Mutations in an antibody Fv against pyruvate carboxylase subunit B

Target, pyruvate carboxylase subunit B from Archaeoglobales: MPLKDELIDKLGRMFDELVDKNITYERIQWEVDNFVYPYIGSYLAEGKLSKEEGKEIFQFCEMKLKEIKERLKG

Starting Fv (numbered sequentially along each chain, with H: for heavy, L: for light and no prefix for the target): VH: EVQLQQSGPELVKPGASVKISCKASGYTEIVSIFNWVKQSPEKSLEWIGEMLLVLEMATYNQNFKAKATLTVDQSSSTAYMQLKSLTSEDSAVYYCARTEPDEDEYDTLAMNVWGTGTTVTVSS VL: DIQMTQSPASLSASVGATVTITCRTSENINNKLAWYQQRQGKSPQLLVYAASNLADGVPSRFSGSGSGTQYSLKINSLQSEDVARYYCQHYYSTPLTFGGGTQLEIK

Computed backbone of the complex, before any changes:
């Protein structure tokens, strides 16, 4: 399995678990910005992920964050 | 509460490799970082690298890129560090330590949980 | 890499005294500074994070202060159980780096 697909799969499970534990949208956004995105950026800089693969991962994360934001507006 | 239990002491010959384990028990945050730290006999501390648990992604101190390999088994909440091509300069106590985001303290990225330590002695 | 200059390397003081350990950094670390205590034969333990916040369970006689490139750990009313080695550490960027440590003893 390509690294990009593995990361998207793991990220999907991460978001599901955070929502299941009732973590706020603002906290989830903070964790993504301060933990997830820096590591993706590091792998892009090292060439372990292509620019296109990084874009797919960032887009996946932003999509999930948007879904969570709308879902948790209650 | 998180506790980090490390594998026992290692006495090894020069040129060998060793794999140290760090098992987390108790509740752990989904988004957390395992750090590895070397403490020399002179008591200096050096950061070896970190592993973002949820993605199994590592970042290394450049001084350790050729020495250490960090891995994790998410299903058992166990982090590993392999040290290769051991010399007497690698004799040290090695710690794992976790950075766990505090739900109420967004700005705390310090190493707030430390493992029990693993002494590695490379025979001369 | 951010250089961490910790002083003094060792100090000795009487029970009840007030002591101060300092940590200078080679660049602004934006208060991303931690202090650790390591008692003989034990793992390090977090004392202070974000320069001035006490970790849970740390006695109020400990306090951290500073900003920019200058930081301090202060121990008021020194107790015999405070005999330990103390380290500053920044977490502003990678690589994370530690100060050289300060060995505290009781006179």

All structures and binding effects described here were predicted by a model, and none was measured experimentally.

Mutant 1 combined H:L55->F and H:P101->R. H:L55, in CDR-H2, lay against target L7 and L11, while H:P101, in CDR-H3, touched W30 and F35 and made a backbone hydrogen bond to R27. The variant showed greatly reduced predicted binding, and the starting design remained the current lead. No reliable pose emerged to show what either mutation did.

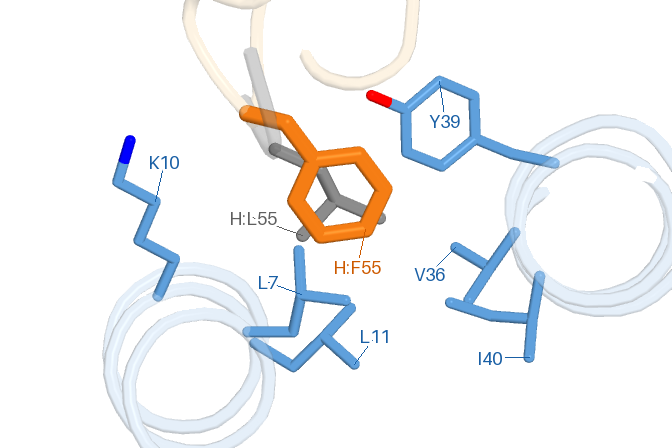
H:L55->F beside target L7, K10, L11 and V36, with the old side chain in gray, the new one in orange and target residues in blue. Here and below, any dashes link polar atoms that lie close in one sampled model; only those that persist from model to model count as bonds in the text.

Mutant 2 carried H:L55->F alone, replacing the leucine that met target L7 and L11. Compared with the current lead, it produced far looser predicted binding and was dropped. The complex could not be modelled with confidence. This mutation was thus damaging on its own, possibly because a rigid ring fitted poorly against the target's leucines.

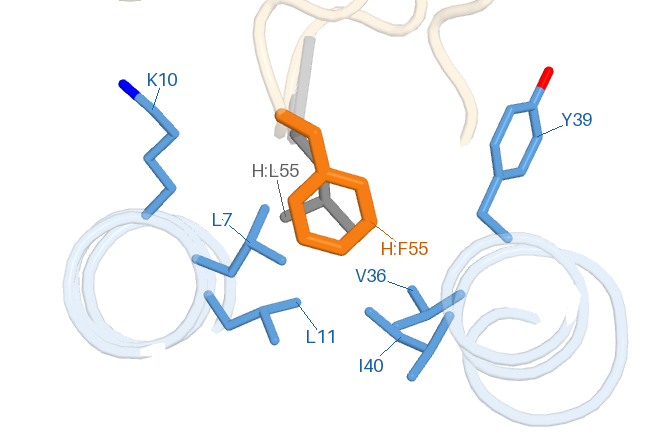
H:L55->F among target L7, L11, V36 and I40.

Mutant 3 introduced H:T108->V in CDR-H3, where the threonine had no lasting contact with the target. With this mutation, the Fv was predicted to bind more strongly, and it became the current lead. The valine packed against target F35, and H:E105 gained a backbone hydrogen bond to R27. Exchanging a hydroxyl for a methyl preserved the branched shape and probably suited the aromatic surface better.

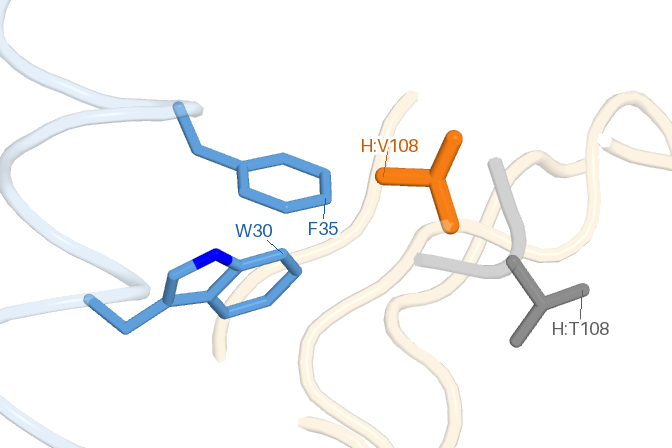
H:T108->V beside target W30 and F35.

Mutant 4 carried H:E103->Y, at a CDR-H3 glutamate that only grazed target R27. The variant showed reduced predicted binding and was set aside. The tyrosine found no stable partner, and H:P101 lost its packing against W30 and F35, suggesting that the mutation disturbed how the loop sat.

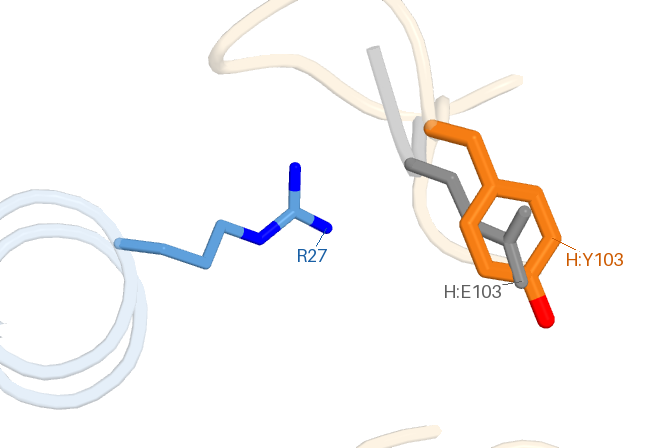
H:E103->Y near target R27.

Mutant 5 introduced H:E50->I in CDR-H2, where the glutamate lay against target Y39 and hydrogen-bonded to it. Relative to the current lead, this produced much looser modelled binding and was not kept. The pose shifted, with the isoleucine meeting F35 instead. H:I30 lost contact with K21, and H:D102 and H:E105 lost their backbone bonds to R27. The bond to Y39, which an isoleucine side chain cannot make, had probably helped to orient the whole Fv.

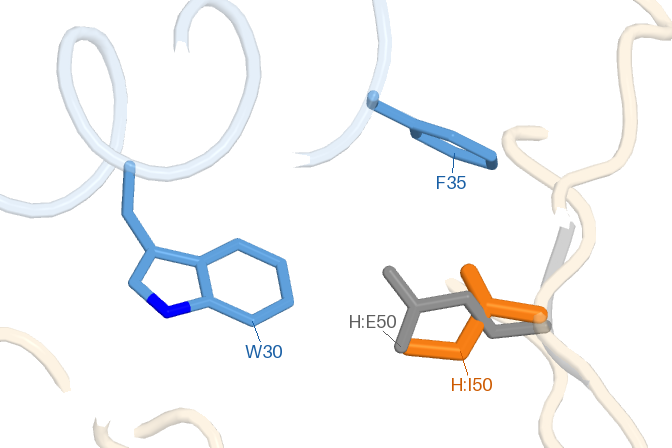
H:E50->I with target W30 and F35, the old binder superimposed on the new pose.

Mutant 6 carried H:L52->F, at a CDR-H2 leucine that rested on target F35 and Y39. The mutated Fv was predicted to bind far less strongly, so the current lead stood. There was no trustworthy pose to inspect, but leucine's smaller, branched side chain may have matched these two rings better than a phenyl group did.

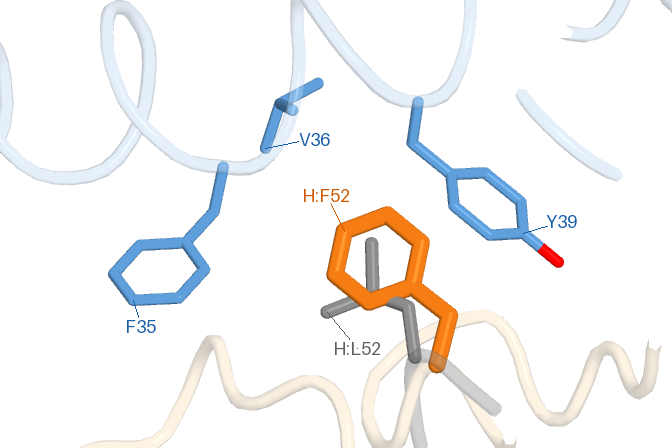
H:L52->F beside target F35, V36 and Y39.

Mutant 7 introduced H:T59->Y in CDR-H2, where the threonine brushed target Y39 and S42. The variant showed reduced computed binding and was dropped. The tyrosine did pack against S42, so the contacts did not explain the loss.

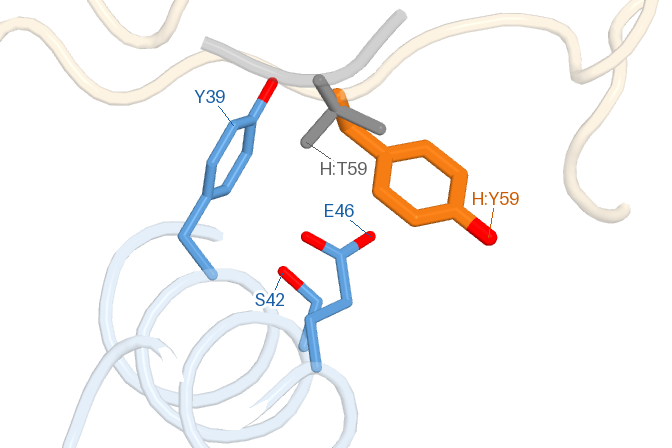
H:T59->Y near target Y39, S42 and E46.

Mutant 8 carried H:A58->V, at a CDR-H2 alanine whose backbone hydrogen-bonded to target Y43. Compared with the current lead, it produced tighter predicted binding and was carried forward alongside H:T108->V. The backbone bond persisted and no new contact appeared. The β-branched valine may have steadied the backbone in its bound shape.

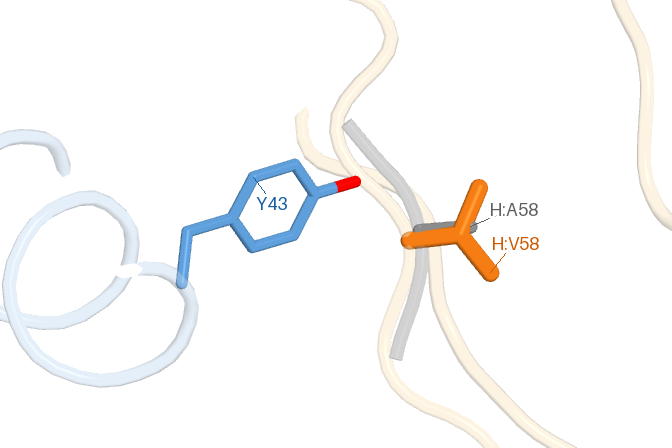
H:A58->V beside target Y43.

Mutant 9 combined H:E103->T and H:D107->F in CDR-H3. The glutamate had made marginal contact with target R27, and the aspartate with W30. With both mutations, the Fv was expected to bind far less strongly, and neither was kept. Its placement on the target was uncertain, and the loss could not be assigned to either change.

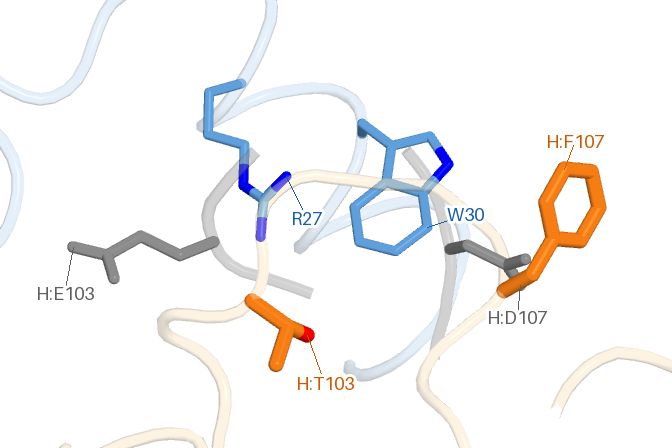
H:E103->T and H:D107->F with target R27 and W30, the variant superimposed on the earlier design's pose.

Mutant 10 introduced H:E105->S, at a CDR-H3 residue with a backbone hydrogen bond to target R27. The variant showed essentially unchanged predicted binding, and the current lead kept its glutamate. Serine made the same bond, which suggested that the main chain mattered more here than the negative charge.

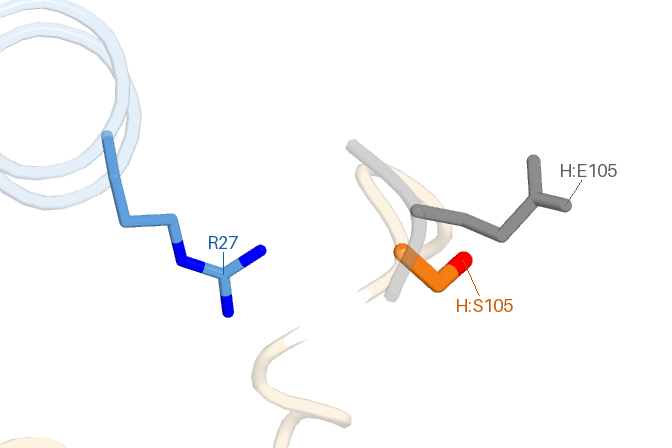
H:E105->S beside target R27.

Mutant 11 combined H:L52->Y and H:P101->D. The leucine had touched target F35 and Y39, and the proline W30 and F35. Against the current lead, the pair produced looser predicted binding and was discarded. The tyrosine hydrogen-bonded to E31 and lay against F35, V36 and Y39, the aspartate formed a salt bridge with R27, and H:L55 picked up contact with L7. H:E29 also no longer sat near the like-charged E31. However, H:V31 lost its packing against F35, as did H:E50 against Y39. Those losses may have outweighed the gains, though the two mutations' effects could not be separated.

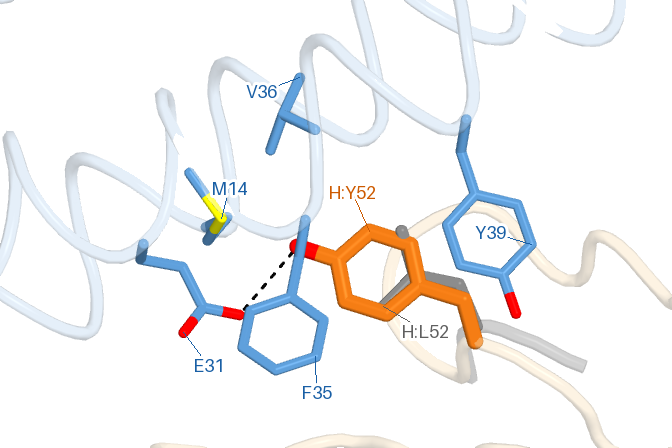
H:L52->Y among target E31, F35, V36 and Y39.

Mutant 12 combined H:E29->Q in CDR-H1 with L:L96->R in CDR-L3. The glutamate had sat close to the negative charge of target E31, while the leucine had no consistent target contact. With these mutations, the Fv was predicted to bind more strongly, and both entered the current lead. Neither new residue steadily touched the target, but H:V108 gained packing against W30. Relief of charge repulsion was a plausible reason, although neither mutation was tested alone.

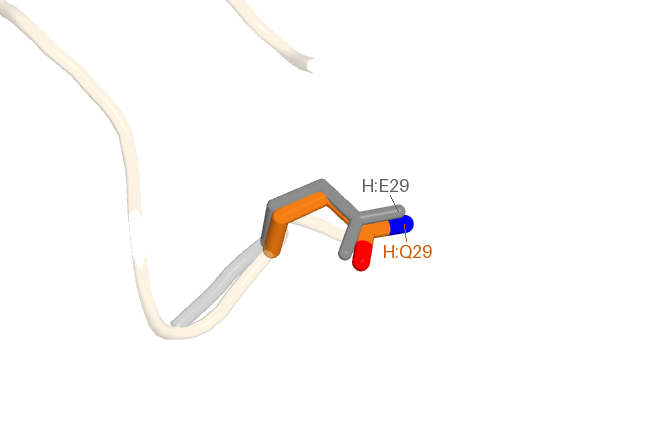
H:E29->Q, with no target residue near enough to be drawn.

Mutant 13 carried H:V108->T, restoring the starting residue where valine now rested on target W30. The variant showed sharply reduced predicted binding, so valine stayed. The threonine held no stable contact, and new packing of H:L109 against F35 did not compensate. Together with mutant 3, this pointed to a preference for a nonpolar side chain here.

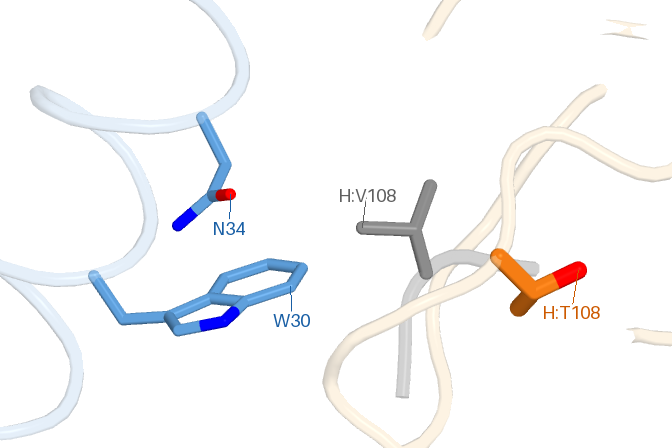
H:V108->T beside target W30 and N34.

Mutant 14 combined H:V54->H and H:L55->F in CDR-H2. The valine had contacted target M14, and the leucine K10 and L11. Compared with the current lead, they produced far looser modelled binding and were dropped. No dependable pose was obtained. Since H:L55->F had been harmful alone, the result said little about the histidine.

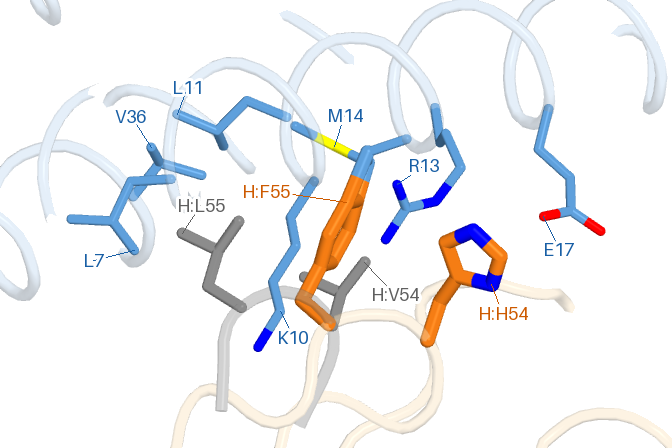
H:V54->H and H:L55->F near target L7, K10, L11 and M14.

Mutant 15 combined H:E50->I and H:Y106->E. The glutamate had touched and hydrogen-bonded to target Y39, and the CDR-H3 tyrosine had lain against R27 and W30. So mutated, the Fv was predicted to bind much less strongly, and the current lead was retained. The binding mode was unresolved. H:E50->I might have sufficed for the loss, as in mutant 5, leaving the effect of H:Y106->E unknown.

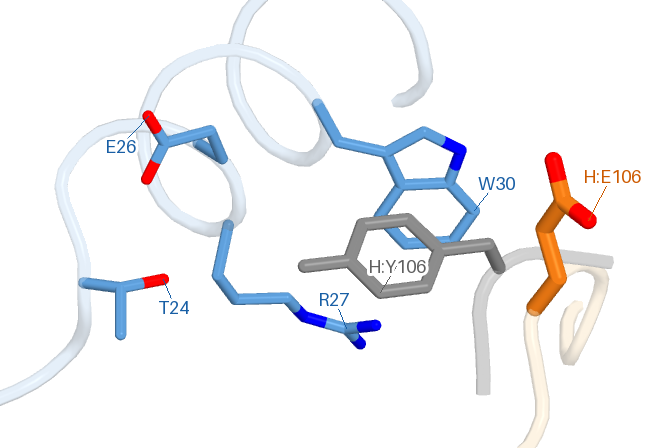
H:Y106->E with target T24, E26, R27 and W30, the variant superimposed on the earlier design's pose.

Mutant 16 introduced H:Y106->I, replacing the ring that met target R27 and W30. The variant showed greatly reduced computed binding and was not kept. Isoleucine still reached W30 but not R27. H:D102 and H:E105 lost their backbone bonds to R27 and H:V108 came off W30, although H:L109 gained contact with F35. The flat tyrosine ring had probably held the arginine where the loop backbone could bind it.

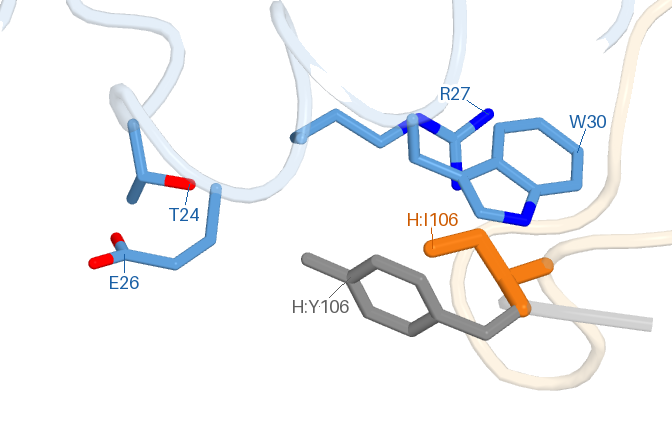
H:Y106->I beside target T24, E26, R27 and W30.

Mutant 17 carried H:F34->M, at a CDR-H1 residue with no sustained target contact. Relative to the current lead, it produced tighter predicted binding and was adopted. Methionine did not engage the target either, so direct contacts offered no explanation. It may have altered packing within the heavy domain.

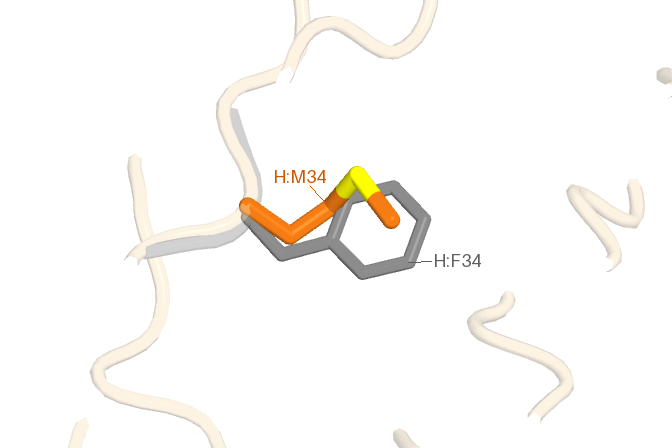
H:F34->M, with no target residue close enough to appear.

Mutant 18 introduced H:P101->Y, where the proline lay against target W30 and F35. With this mutation, the Fv was predicted to bind about as strongly as before, and the current lead kept its proline. The tyrosine touched R27, W30, E31 and F35 and hydrogen-bonded to E31. Meanwhile H:Y106 lost its backbone bond to W30 and H:V108 lost contact with N34, so gains and losses apparently cancelled.

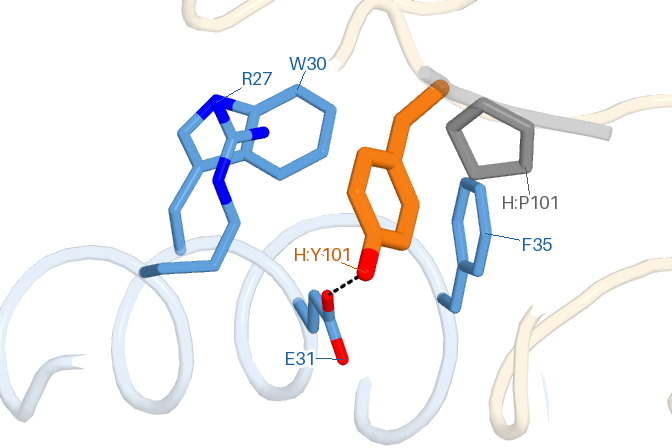
H:P101->Y among target R27, W30, E31 and F35.

The best design overall was mutant 17, carrying H:E29->Q, H:F34->M, H:A58->V, H:T108->V and L:L96->R. It was predicted to bind far better than the starting Fv, and its interface was modelled with confidence.

Final Fv: VH: EVQLQQSGPELVKPGASVKISCKASGYTQIVSIMNWVKQSPEKSLEWIGEMLLVLEMVTYNQNFKAKATLTVDQSSSTAYMQLKSLTSEDSAVYYCARTEPDEDEYDVLAMNVWGTGTTVTVSS VL: DIQMTQSPASLSASVGATVTITCRTSENINNKLAWYQQRQGKSPQLLVYAASNLADGVPSRFSGSGSGTQYSLKINSLQSEDVARYYCQHYYSTPRTFGGGTQLEIK

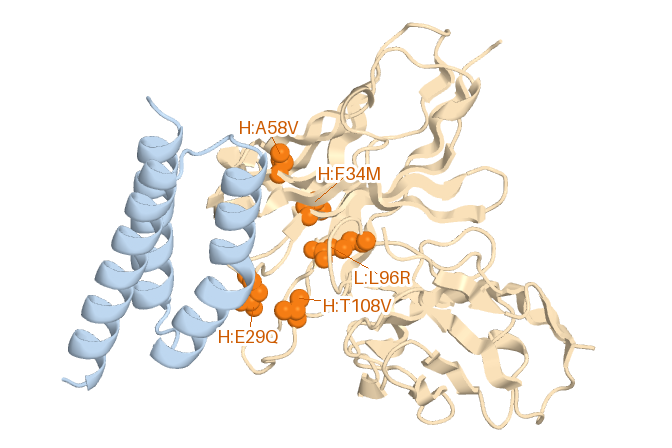
The whole final complex, with the target in pale blue, the binder in pale orange and side chains that differ from the start as orange spheres.

The predictions favored a binder that covered this largely helical site with nonpolar heavy-chain side chains. In CDR-H1, H:I30 met target E17, L18 and K21, H:V31 met M14, E31 and F35, and H:I33 met F35 and Y39. In CDR-H2, H:L52 shared those two rings, H:V54 covered M14, H:L55 lay on K10, L11 and V36, and H:M57 on L7, Y39, I40 and Y43. Polar anchors came from H:E50 to Y39, the H:E56 salt bridge to K10 and the H:V58 backbone to Y43. Among these positions, single mutations supported glutamate at H:50, leucine at H:52 and H:55, and valine at H:58; the others were not tested individually.

Around target R27 and W30, the predictions favored tyrosine at H:106, valine at H:108 and a CDR-H3 shape that offered the backbone of H:D102, H:E103 and H:E105 to R27. Serine was tolerated at H:105 and tyrosine at H:101. Outside the direct contacts, methionine was preferred at H:34, as was the pairing of H:Q29 with L:R96. The predictions argued most strongly against phenylalanine at H:52 or H:55, isoleucine at H:50 or H:106 and threonine at H:108, and also against tyrosine at H:59 or H:103.